# Substitutions in an antibody Fv against a Pseudomonas Tsi6 domain-containing protein

The target was a Tsi6 domain-containing protein from Pseudomonas: MKPTTPLGYVQKAIDITAQRNKACPAYPIYGMLLNQLDYVKAVFEGREQDKSKLHQLSIGAIASKDFEENDPELARALKDAYYVAIQSARGLKVQLPD

The starting Fv, numbered sequentially along each chain, was: VH: EVQLVESGGGLVQPGGSLRLSCAASGFTYSLHIMHWVRQAPGKGLEWVASIFPLVDDTSYADSVKGRFTISADTSKNTAYLQMNSLRAEDTAVYYCARQVVFIVSSSSKRILARFYWGQGTLVTVSS VL: DIQMTQSPSSLSASVGDRVTITCRASQSIDYRLAWYQQKPGKAPKLLIYSADNLQSGVPSRFSGSRSGTDFTLTISSLQPEDFATYYCQQDYSTPFTFGQGTKVEIK

The predicted pose of the binder on its target:
């Protein structure tokens, strides 16, 4: 099911990452990704006012460098979440991923 | 070709210190966990320590906490095990292992990971 | 801590036999289970990763399966080079634990 809102894409990435973390809690990468995604979610929900860390997200780079071959579903979800997050950081009208 | 080469083993007196190194080559992935696993003579395998270098996340077996320190130098693709306050029961072949590949089965959404092992280096703690 | 109970501790078998080795985890570990073969003086060699995935270069006579917390390594037709000690290992959570090993000997 394709999300229809920017927050929907962030939540989708959270859900996939959380499932991976539950299946393999010994791998710290998923916890790190969840921390960044939870920050993005808080920004989009208006619970976090400091948007400066949106420019410091590593989730998109990690998706491209480390998951594209090894976890394509997670890689796509992280890239989509990054795409909506970085547009918001730049003050743009957020367009949804194709 | 993936290779792991341990070094730094040897004979040391009880209470002494030793530093093991594990040089990795042939890996293209940046996300990895480095492990130390040991095997005492005639015994099974025992996990000792792990490090995830990206965030410097470390963990240790209870038998070595406070005495051993795992670290990594990502620029040299090398992991280290600093062993202090050594005891006779620390005598073992020490293997490093690198856990590098996370492949998710699309049908079952399972995590897949592989370990690559070095050849081992012998540590003997004896008077 | 997760205990890995491996059985049997040793077995004797002939070339051509079907061999089954089991590990039971003391709690759910999802599919986070590996099987290793070790010969004297050598490092462990990965056979099966993530419960039932055959490592590249390992003969197809080796297979793994999972039923809940019970995991099985099967050698469908034992070969002379398969006489070794076999270990299971969970990588679900630290401390990562191994079974005590199963020595497969020639009958």
């Amino acid at each position: 099911m394709k999300p229809t809102t920017p927050l929907g894409y962030v939540q989708k990435a959270i859900d996939i990452t959380a499932q991976r973390n539950k299946a393999c809690p010994a791998y710290p990468i998923y916890g790190m990704l969840l921390n960044q995604l939870d920050y993005v979610k808080a920004v989009f929900e208006g619970r976090e006012q400091d948007k400066s860390k949106l420019h410091q997200l590593s989730i998109g780079a990690i998706a491209s460098k480390d998951f594209e071959e090894n976890d394509p579903e997670l890689a796509r979800a992280l890239k989509d979440a990054y795409y909506v997050a970085i547009q918001s950081a730049r003050g743009l009208k957020v367009q949804l991923p194709d | 070709e993936v290779q792991l080469v341990e070094s730094g083993g040897g004979l040391v007196q009880p209470g002494g210190s030793l530093r093991l190194s594990c040089a990795a080559s042939g890996f293209t992935y940046s996300l990895h966990i480095m492990h130390w696993v040991r095997q005492a003579p005639g015994k099974g395998l025992e996990w000792v320590a792990s490090i995830f270098p990206l965030v410097d996340d470390t963990s240790y077996a209870d038998s070595v906490k406070g005495r051993f320190t795992i670290s990594a130098d990502t620029s040299k693709n090398t992991a280290y095990l600093q062993m202090n306050s050594l005891r006779a029961e620390d005598t073992a072949v020490y293997y490093c292992a690198r856990q590098v590949v996370f492949i998710v089965s699309s049908s079952s959404k399972r995590i897949l990971a592989r370990f690559y092992w070095g050849q081992g280096t012998l540590v003997t703690v004896s008077s | 801590d997760i205990q890995m109970t491996q059985s049997p501790s040793s077995l004797s078998a002939s070339v051509g036999d079907r061999v089954t080795i089991t590990c039971r985890a003391s709690q759910s570990i999802d599919y986070r289970l590996a099987w290793y073969q070790q010969k004297p003086g050598k490092a462990p060699k990965l056979l099966i990763y993530s419960a039932d995935n055959l490592q590249s270069g390992v003969p197809s006579r080796f297979s793994g399966s999972r039923s809940g917390t019970d995991f099985t390594l099967t050698i469908s037709s034992l070969q002379p080079e398969d006489f070794a000690t076999y270990y299971c290992q969970q990588d679900y959570s630290t401390p990562f634990t191994f079974g005590q090993g199963t020595k497969v000997e020639i009958k």

Every structure and binding effect described here was predicted by computation rather than measured.

## Heavy-chain V101I

Heavy-chain V101I was predicted to weaken binding. In CDR-H3, valine had only grazed target N70, whereas isoleucine packed against target Y27, as heavy-chain F52 now did too. These added contacts did not explain the loss, and the starting design was kept.

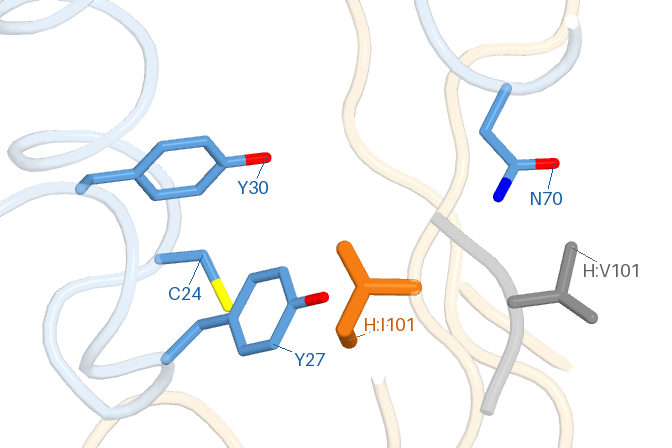
Heavy-chain V101I, with the old side chain gray, the new one orange, and target C24, Y27, Y30 and N70 blue. These views use one predicted model apiece and draw its polar contacts as dashes; the text counts only contacts that most of the models share.

## Heavy-chain I33N and light-chain Y92T/F96M

With these substitutions introduced, predicted affinity fell sharply, and the Fv could not be placed reliably. Heavy-chain I33 had rested on target Y27 and light-chain F96 on target A26. Light-chain Y92 had covered target P25 and hydrogen-bonded to the backbone of target K22 and A26. Losing nonpolar cover over this loop was a plausible cause, though no single substitution could be blamed.

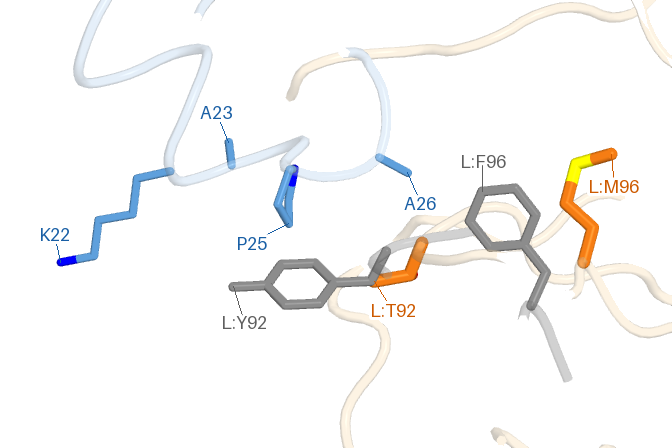
Light-chain Y92T/F96M with target K22, A23, P25 and A26.

## Heavy-chain F52R

Following heavy-chain F52R, computed affinity decreased greatly relative to the starting design. The CDR-H2 phenylalanine had lain against target P28 and I29, and no dependable complex emerged with arginine. A flexible, charged side chain probably suited this nonpolar patch poorly.

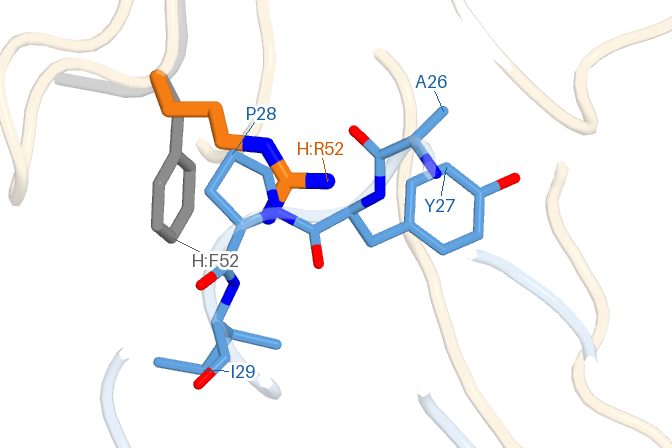
Heavy-chain F52R laid onto the earlier pose, with target A26, Y27, P28 and I29.

## Heavy-chain L31I

Heavy-chain L31I weakened modelled binding. Leucine in CDR-H1 had reached target I29, D66 and F67, but isoleucine lost the F67 contact. Moving the branch closer to the backbone apparently spoiled the fit despite the unchanged size.

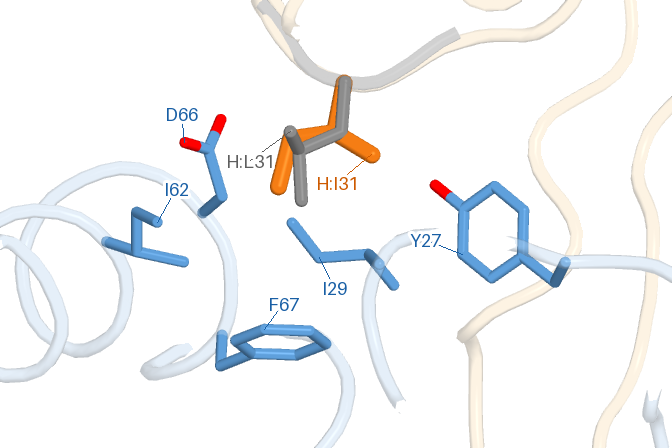
Heavy-chain L31I with target I29, D66 and F67.

## Heavy-chain L31F

With heavy-chain L31F introduced, predicted affinity fell. Phenylalanine kept target I29 and D66, reached I62 and made a backbone hydrogen bond to target Y27, yet it too lost target F67. Leucine's shape seemed to matter more than hydrophobic bulk.

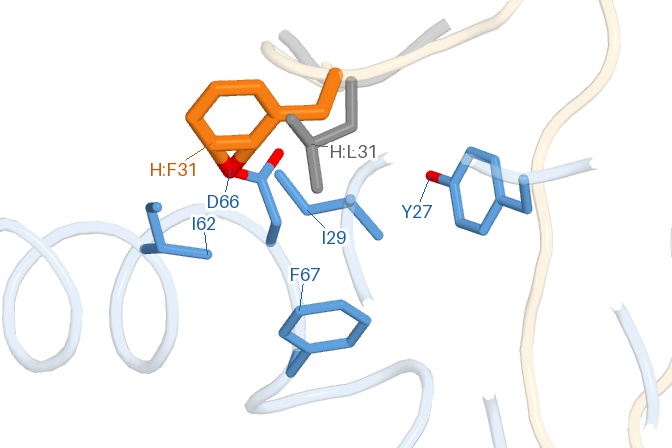
Heavy-chain L31F with target Y27, I29, I62, D66 and F67.

## Heavy-chain F102Y/V104Q and light-chain Y92D

Expected affinity following these substitutions decreased steeply against the starting design, and the binding pose became uncertain. Heavy-chain F102 had only brushed target N70, and heavy-chain V104 had lacked a stable partner. Suspicion therefore fell on light-chain Y92D, which exchanged the ring over target P25 for a charge, although it was not tested alone.

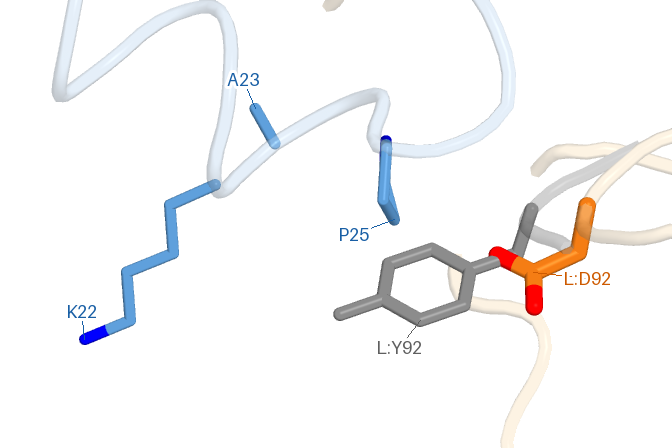
Light-chain Y92D with target K22, A23 and P25.

## Heavy-chain I33V/F102D and light-chain R32K

This combination was predicted to weaken binding. Heavy-chain V33 kept target Y27 and added P28, while light-chain K32 kept target C24 and added a hydrogen bond to the A23 backbone. Heavy-chain D102, like its predecessor, hardly met target N70, which heavy-chain I103 now packed against. The contacts did not account for the decline.

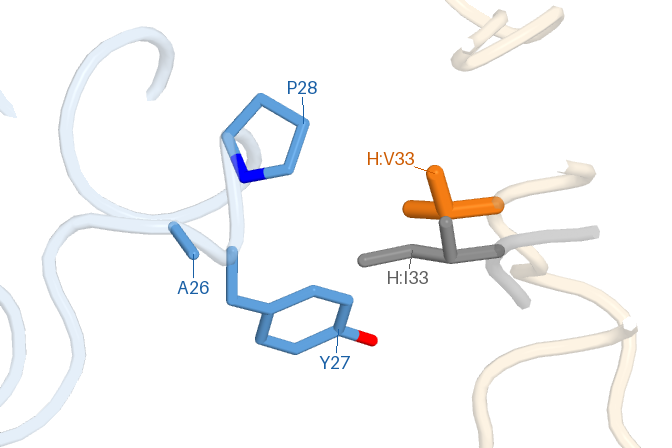
Heavy-chain I33V with target A26, Y27 and P28.

## Heavy-chain V55A/V104Y and light-chain T94F

With these substitutions introduced, predicted affinity rose. Where valine had found no lasting contact, heavy-chain Y104 hydrogen-bonded to target Q19, packed against R20 and D71, and paired backbone to backbone with N70. Light-chain F94 brought a previously unengaged position onto target A26.

The new aromatic contacts probably outweighed the losses, as heavy-chain A55 largely withdrew from target M32 and heavy-chain L31 left target F67. Hydrogen bonding to target D66 also passed from heavy-chain S30 to Y29. The gain belonged to the combination, which became the best design so far and the basis for further changes.

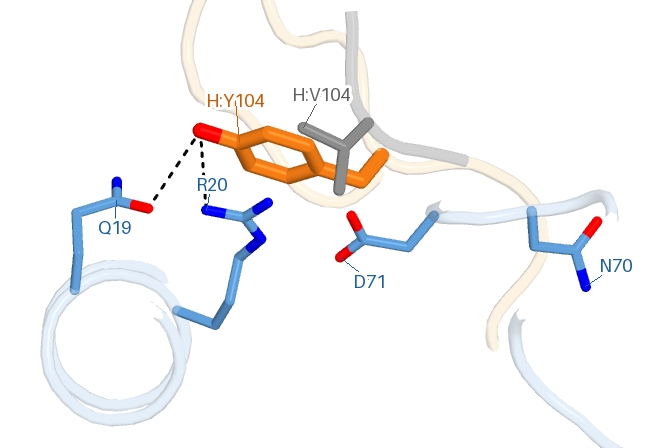
Heavy-chain V104Y with target Q19, R20, N70 and D71.

## Heavy-chain I103P

Following heavy-chain I103P, computed affinity stayed near that of the best design so far. Proline settled against target N70, which isoleucine had only skimmed, and heavy-chain L31 regained target F67. However, heavy-chain Y29 lost its bond to target D66 and heavy-chain I111 left target C24. These changes may have cancelled, and proline was not retained.

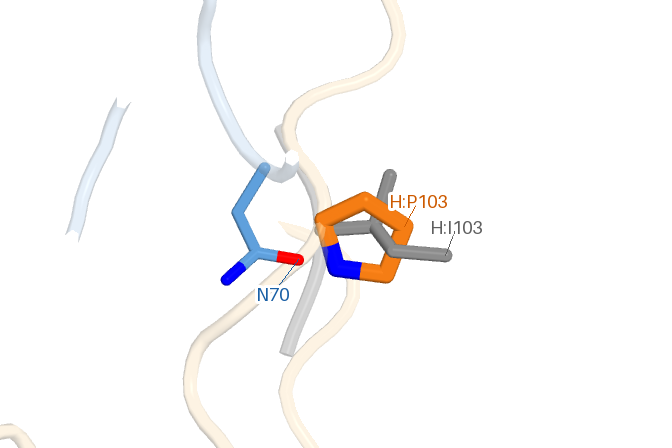
Heavy-chain I103P with target N70.

## Heavy-chain L31E/V101F/Y104S

Heavy-chain L31E/V101F/Y104S greatly weakened predicted binding. The glutamate formed a salt bridge with target K65 but sat close to the like charge of target D66. The serine kept none of the tyrosine's contacts with target Q19, R20, N70 and D71. Repulsion and lost packing plausibly outweighed the new phenylalanine's contacts with target C24 and Y27.

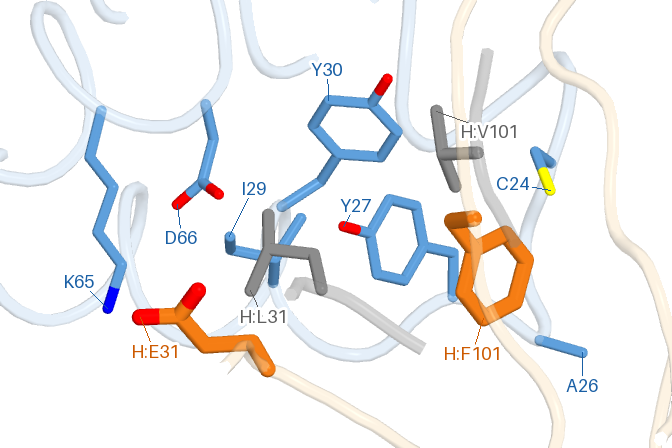
Heavy-chain L31E/V101F with target C24, Y27, K65 and D66.

## Heavy-chain Y104D and light-chain D30G/F94T

With these substitutions introduced, modelled affinity fell. None of the new residues held on to the target: the heavy-chain Y104 network vanished, along with light-chain F94's packing on target A26 and light-chain D30's faint contact with target A23. Gains at heavy-chain L31 and F102 did not compensate, suggesting that one or both aromatic residues mattered.

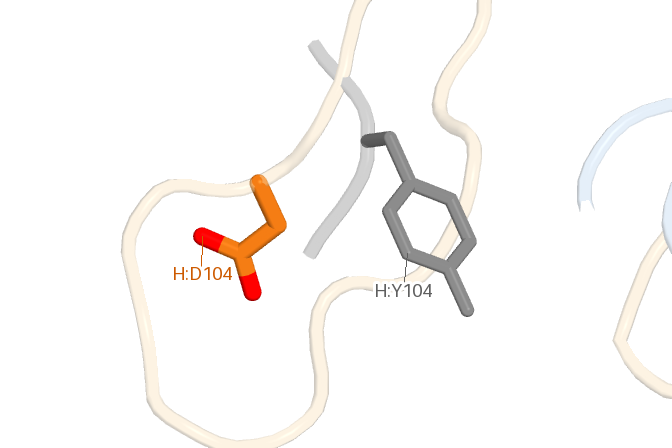
Heavy-chain Y104D, with the old binder laid onto the new pose and no target residue near enough to draw.

## Heavy-chain F52L/F102R/I103L

Predicted affinity following heavy-chain F52L/F102R/I103L decreased relative to the best design so far. Heavy-chain L52 held target P28 and I29 but lost Y27. Heavy-chain R102 remained at the fringe of target N70, while heavy-chain L103 packed against it. Losing the broad ring at position 52 was a possible cause, inseparable here from the other changes.

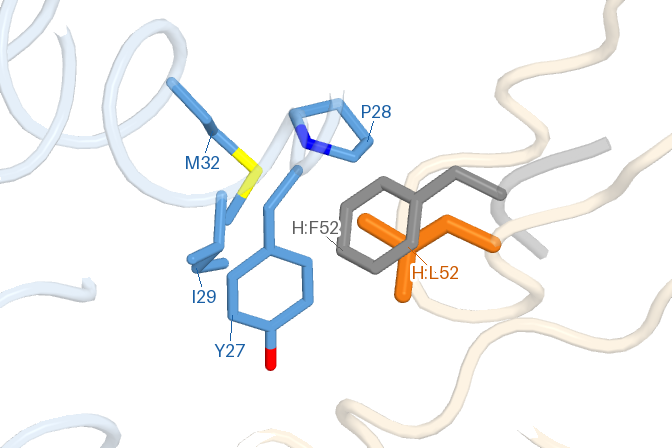
Heavy-chain F52L with target Y27, P28, I29 and M32.

## Heavy-chain S105Y

Heavy-chain S105Y was predicted to improve binding. Neither serine nor tyrosine made a persistent target contact, and heavy-chain Y29 lost its hydrogen bond to target D66, so the contacts offered no explanation. An effect on CDR-H3 conformation was conceivable. The substitution was carried forward.

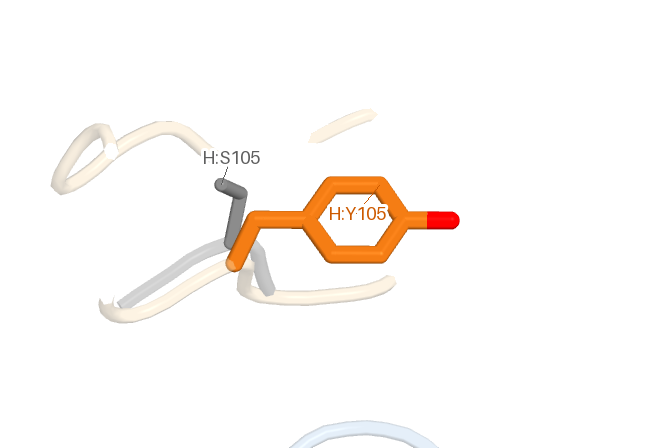
Heavy-chain S105Y, with no target residue near enough to draw.

## Heavy-chain F102V/I111L and light-chain Y92V

With these substitutions introduced, computed affinity fell sharply. Heavy-chain F102 had by now packed against target C24 and Y27, whereas valine merely grazed target N70. Heavy-chain L111 traded target R20 for A23. Light-chain V92 preserved the backbone bond with target A26 but uncovered P25. Loss of aromatic packing in either chain could have been responsible.

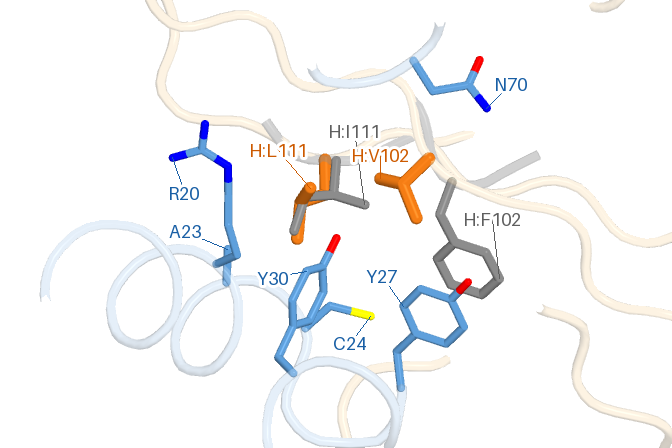
Heavy-chain F102V/I111L with target R20, A23, C24, Y27, Y30 and N70.

## Heavy-chain I111V

Following heavy-chain I111V, predicted affinity was roughly maintained. Valine kept target C24 and Y30 but lost R20, while heavy-chain Y104 gained packing on target Q19. This CDR-H3 position appeared to tolerate a smaller branched residue, but isoleucine stayed in the best design so far.

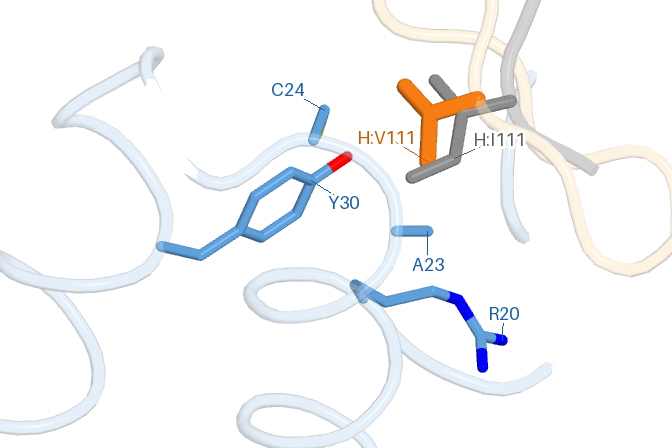
Heavy-chain I111V with target R20, A23, C24 and Y30.

## Light-chain R32P/D91A/S93G

Light-chain R32P/D91A/S93G greatly weakened modelled binding. Proline lost arginine's packing against target C24 and scarcely reached A23, while light-chain positions 91 and 93 remained marginal contacts. Because proline restricts a backbone and glycine loosens it, altered loop shapes may also have contributed.

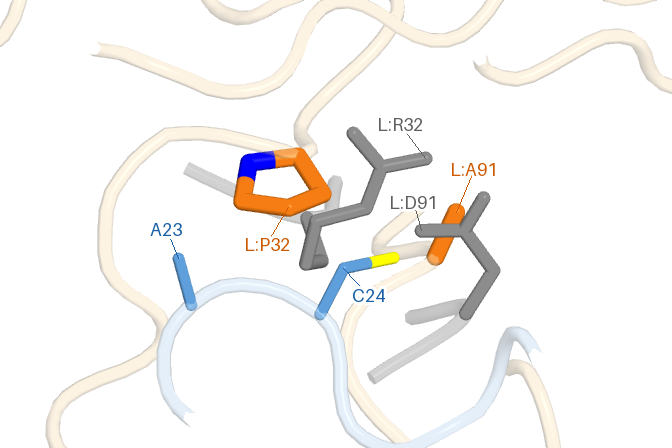
Light-chain R32P/D91A with target A23 and C24.

## Heavy-chain I33Y/F52E/K109H

With heavy-chain I33Y/F52E/K109H introduced, expected affinity fell steeply, leaving no trustworthy pose. Heavy-chain I33 and F52 had together covered target Y27, P28 and I29, whereas heavy-chain K109 had hardly reached target Q19. Added bulk and charge on the nonpolar patch were the likelier causes, consistent with heavy-chain F52R.

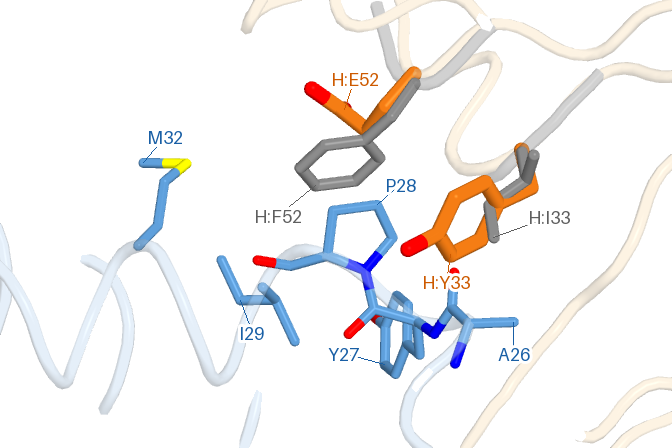
Heavy-chain I33Y/F52E laid onto the earlier pose, with target Y27, P28 and I29.

## Heavy-chain A55L/I103V/K109G

Predicted affinity following heavy-chain A55L/I103V/K109G increased over the best design so far. Where alanine had barely reached target M32, leucine packed against target P28, I29 and M32. Heavy-chain V103 replaced simple packing on target N70 with a backbone hydrogen bond to it and contacts with target R20 and D71. The backbone of heavy-chain G109 bonded to target Q19.

These CDR-H3 partners had earlier belonged to heavy-chain Y104, suggesting that the loop had shifted, perhaps helped by glycine's flexibility. The substitutions were kept together, their separate effects unresolved.

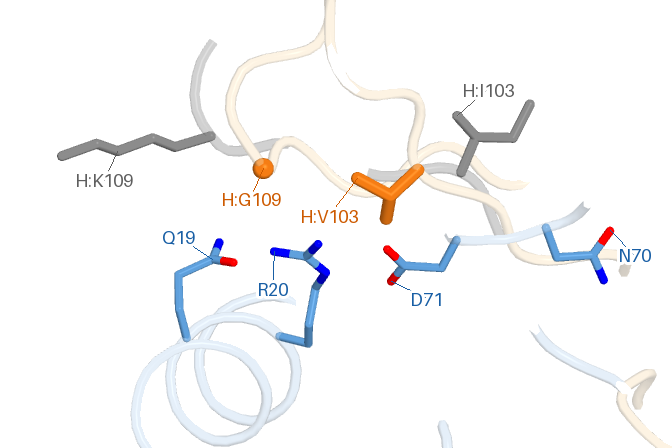
Heavy-chain I103V/K109G, with the old binder laid onto the new pose, beside target Q19, R20, N70 and D71.

## The final design and what the predictions favored

The best design overall was: VH: EVQLVESGGGLVQPGGSLRLSCAASGFTYSLHIMHWVRQAPGKGLEWVASIFPLLDDTSYADSVKGRFTISADTSKNTAYLQMNSLRAEDTAVYYCARQVVFVYYSSSGRILARFYWGQGTLVTVSS VL: DIQMTQSPSSLSASVGDRVTITCRASQSIDYRLAWYQQKPGKAPKLLIYSADNLQSGVPSRFSGSRSGTDFTLTISSLQPEDFATYYCQQDYSFPFTFGQGTKVEIK

It carried heavy-chain V55L/I103V/V104Y/S105Y/K109G and light-chain T94F, and its predicted binding was far better than at the start. In its confidently modelled interface, heavy-chain Y105 lay against target P72 and E73, while heavy-chain Y104 was no longer among the contacts.

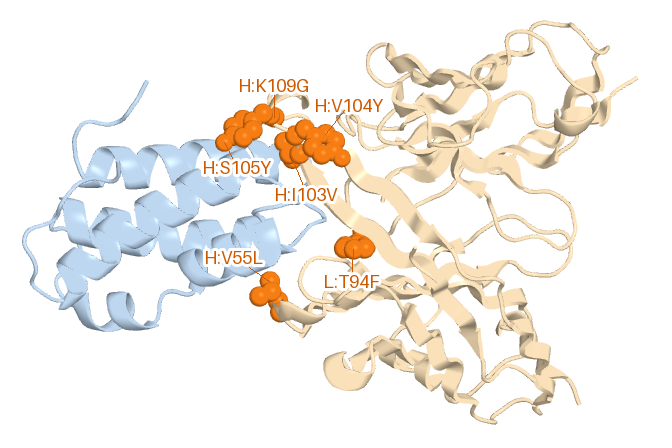
The final complex, with the target pale blue, the binder pale orange and side chains differing from the start as orange spheres.

The predictions favored nonpolar cover over the target from C24 to M32. Heavy-chain F52 and light-chain Y92, F94 and F96 supplied aromatic rings, heavy-chain L31, I33, L55 and V101 supplied aliphatic packing, and light-chain R32 rested on target C24. Heavy-chain position 111 accepted isoleucine or valine. Around this patch, the favored design hydrogen-bonded to target D66 through heavy-chain S30, and to target N70 and Q19 through the backbones of heavy-chain V103 and G109. Tyrosine was preferred to serine at heavy-chain position 105.

The predictions disfavored charge at heavy-chain position 52, replacement of heavy-chain L31 and enlargement of heavy-chain V101. Designs that removed light-chain Y92 or heavy-chain F102 or Y104, or put proline at light-chain position 32, also fared worse, although those substitutions were only tested in combinations.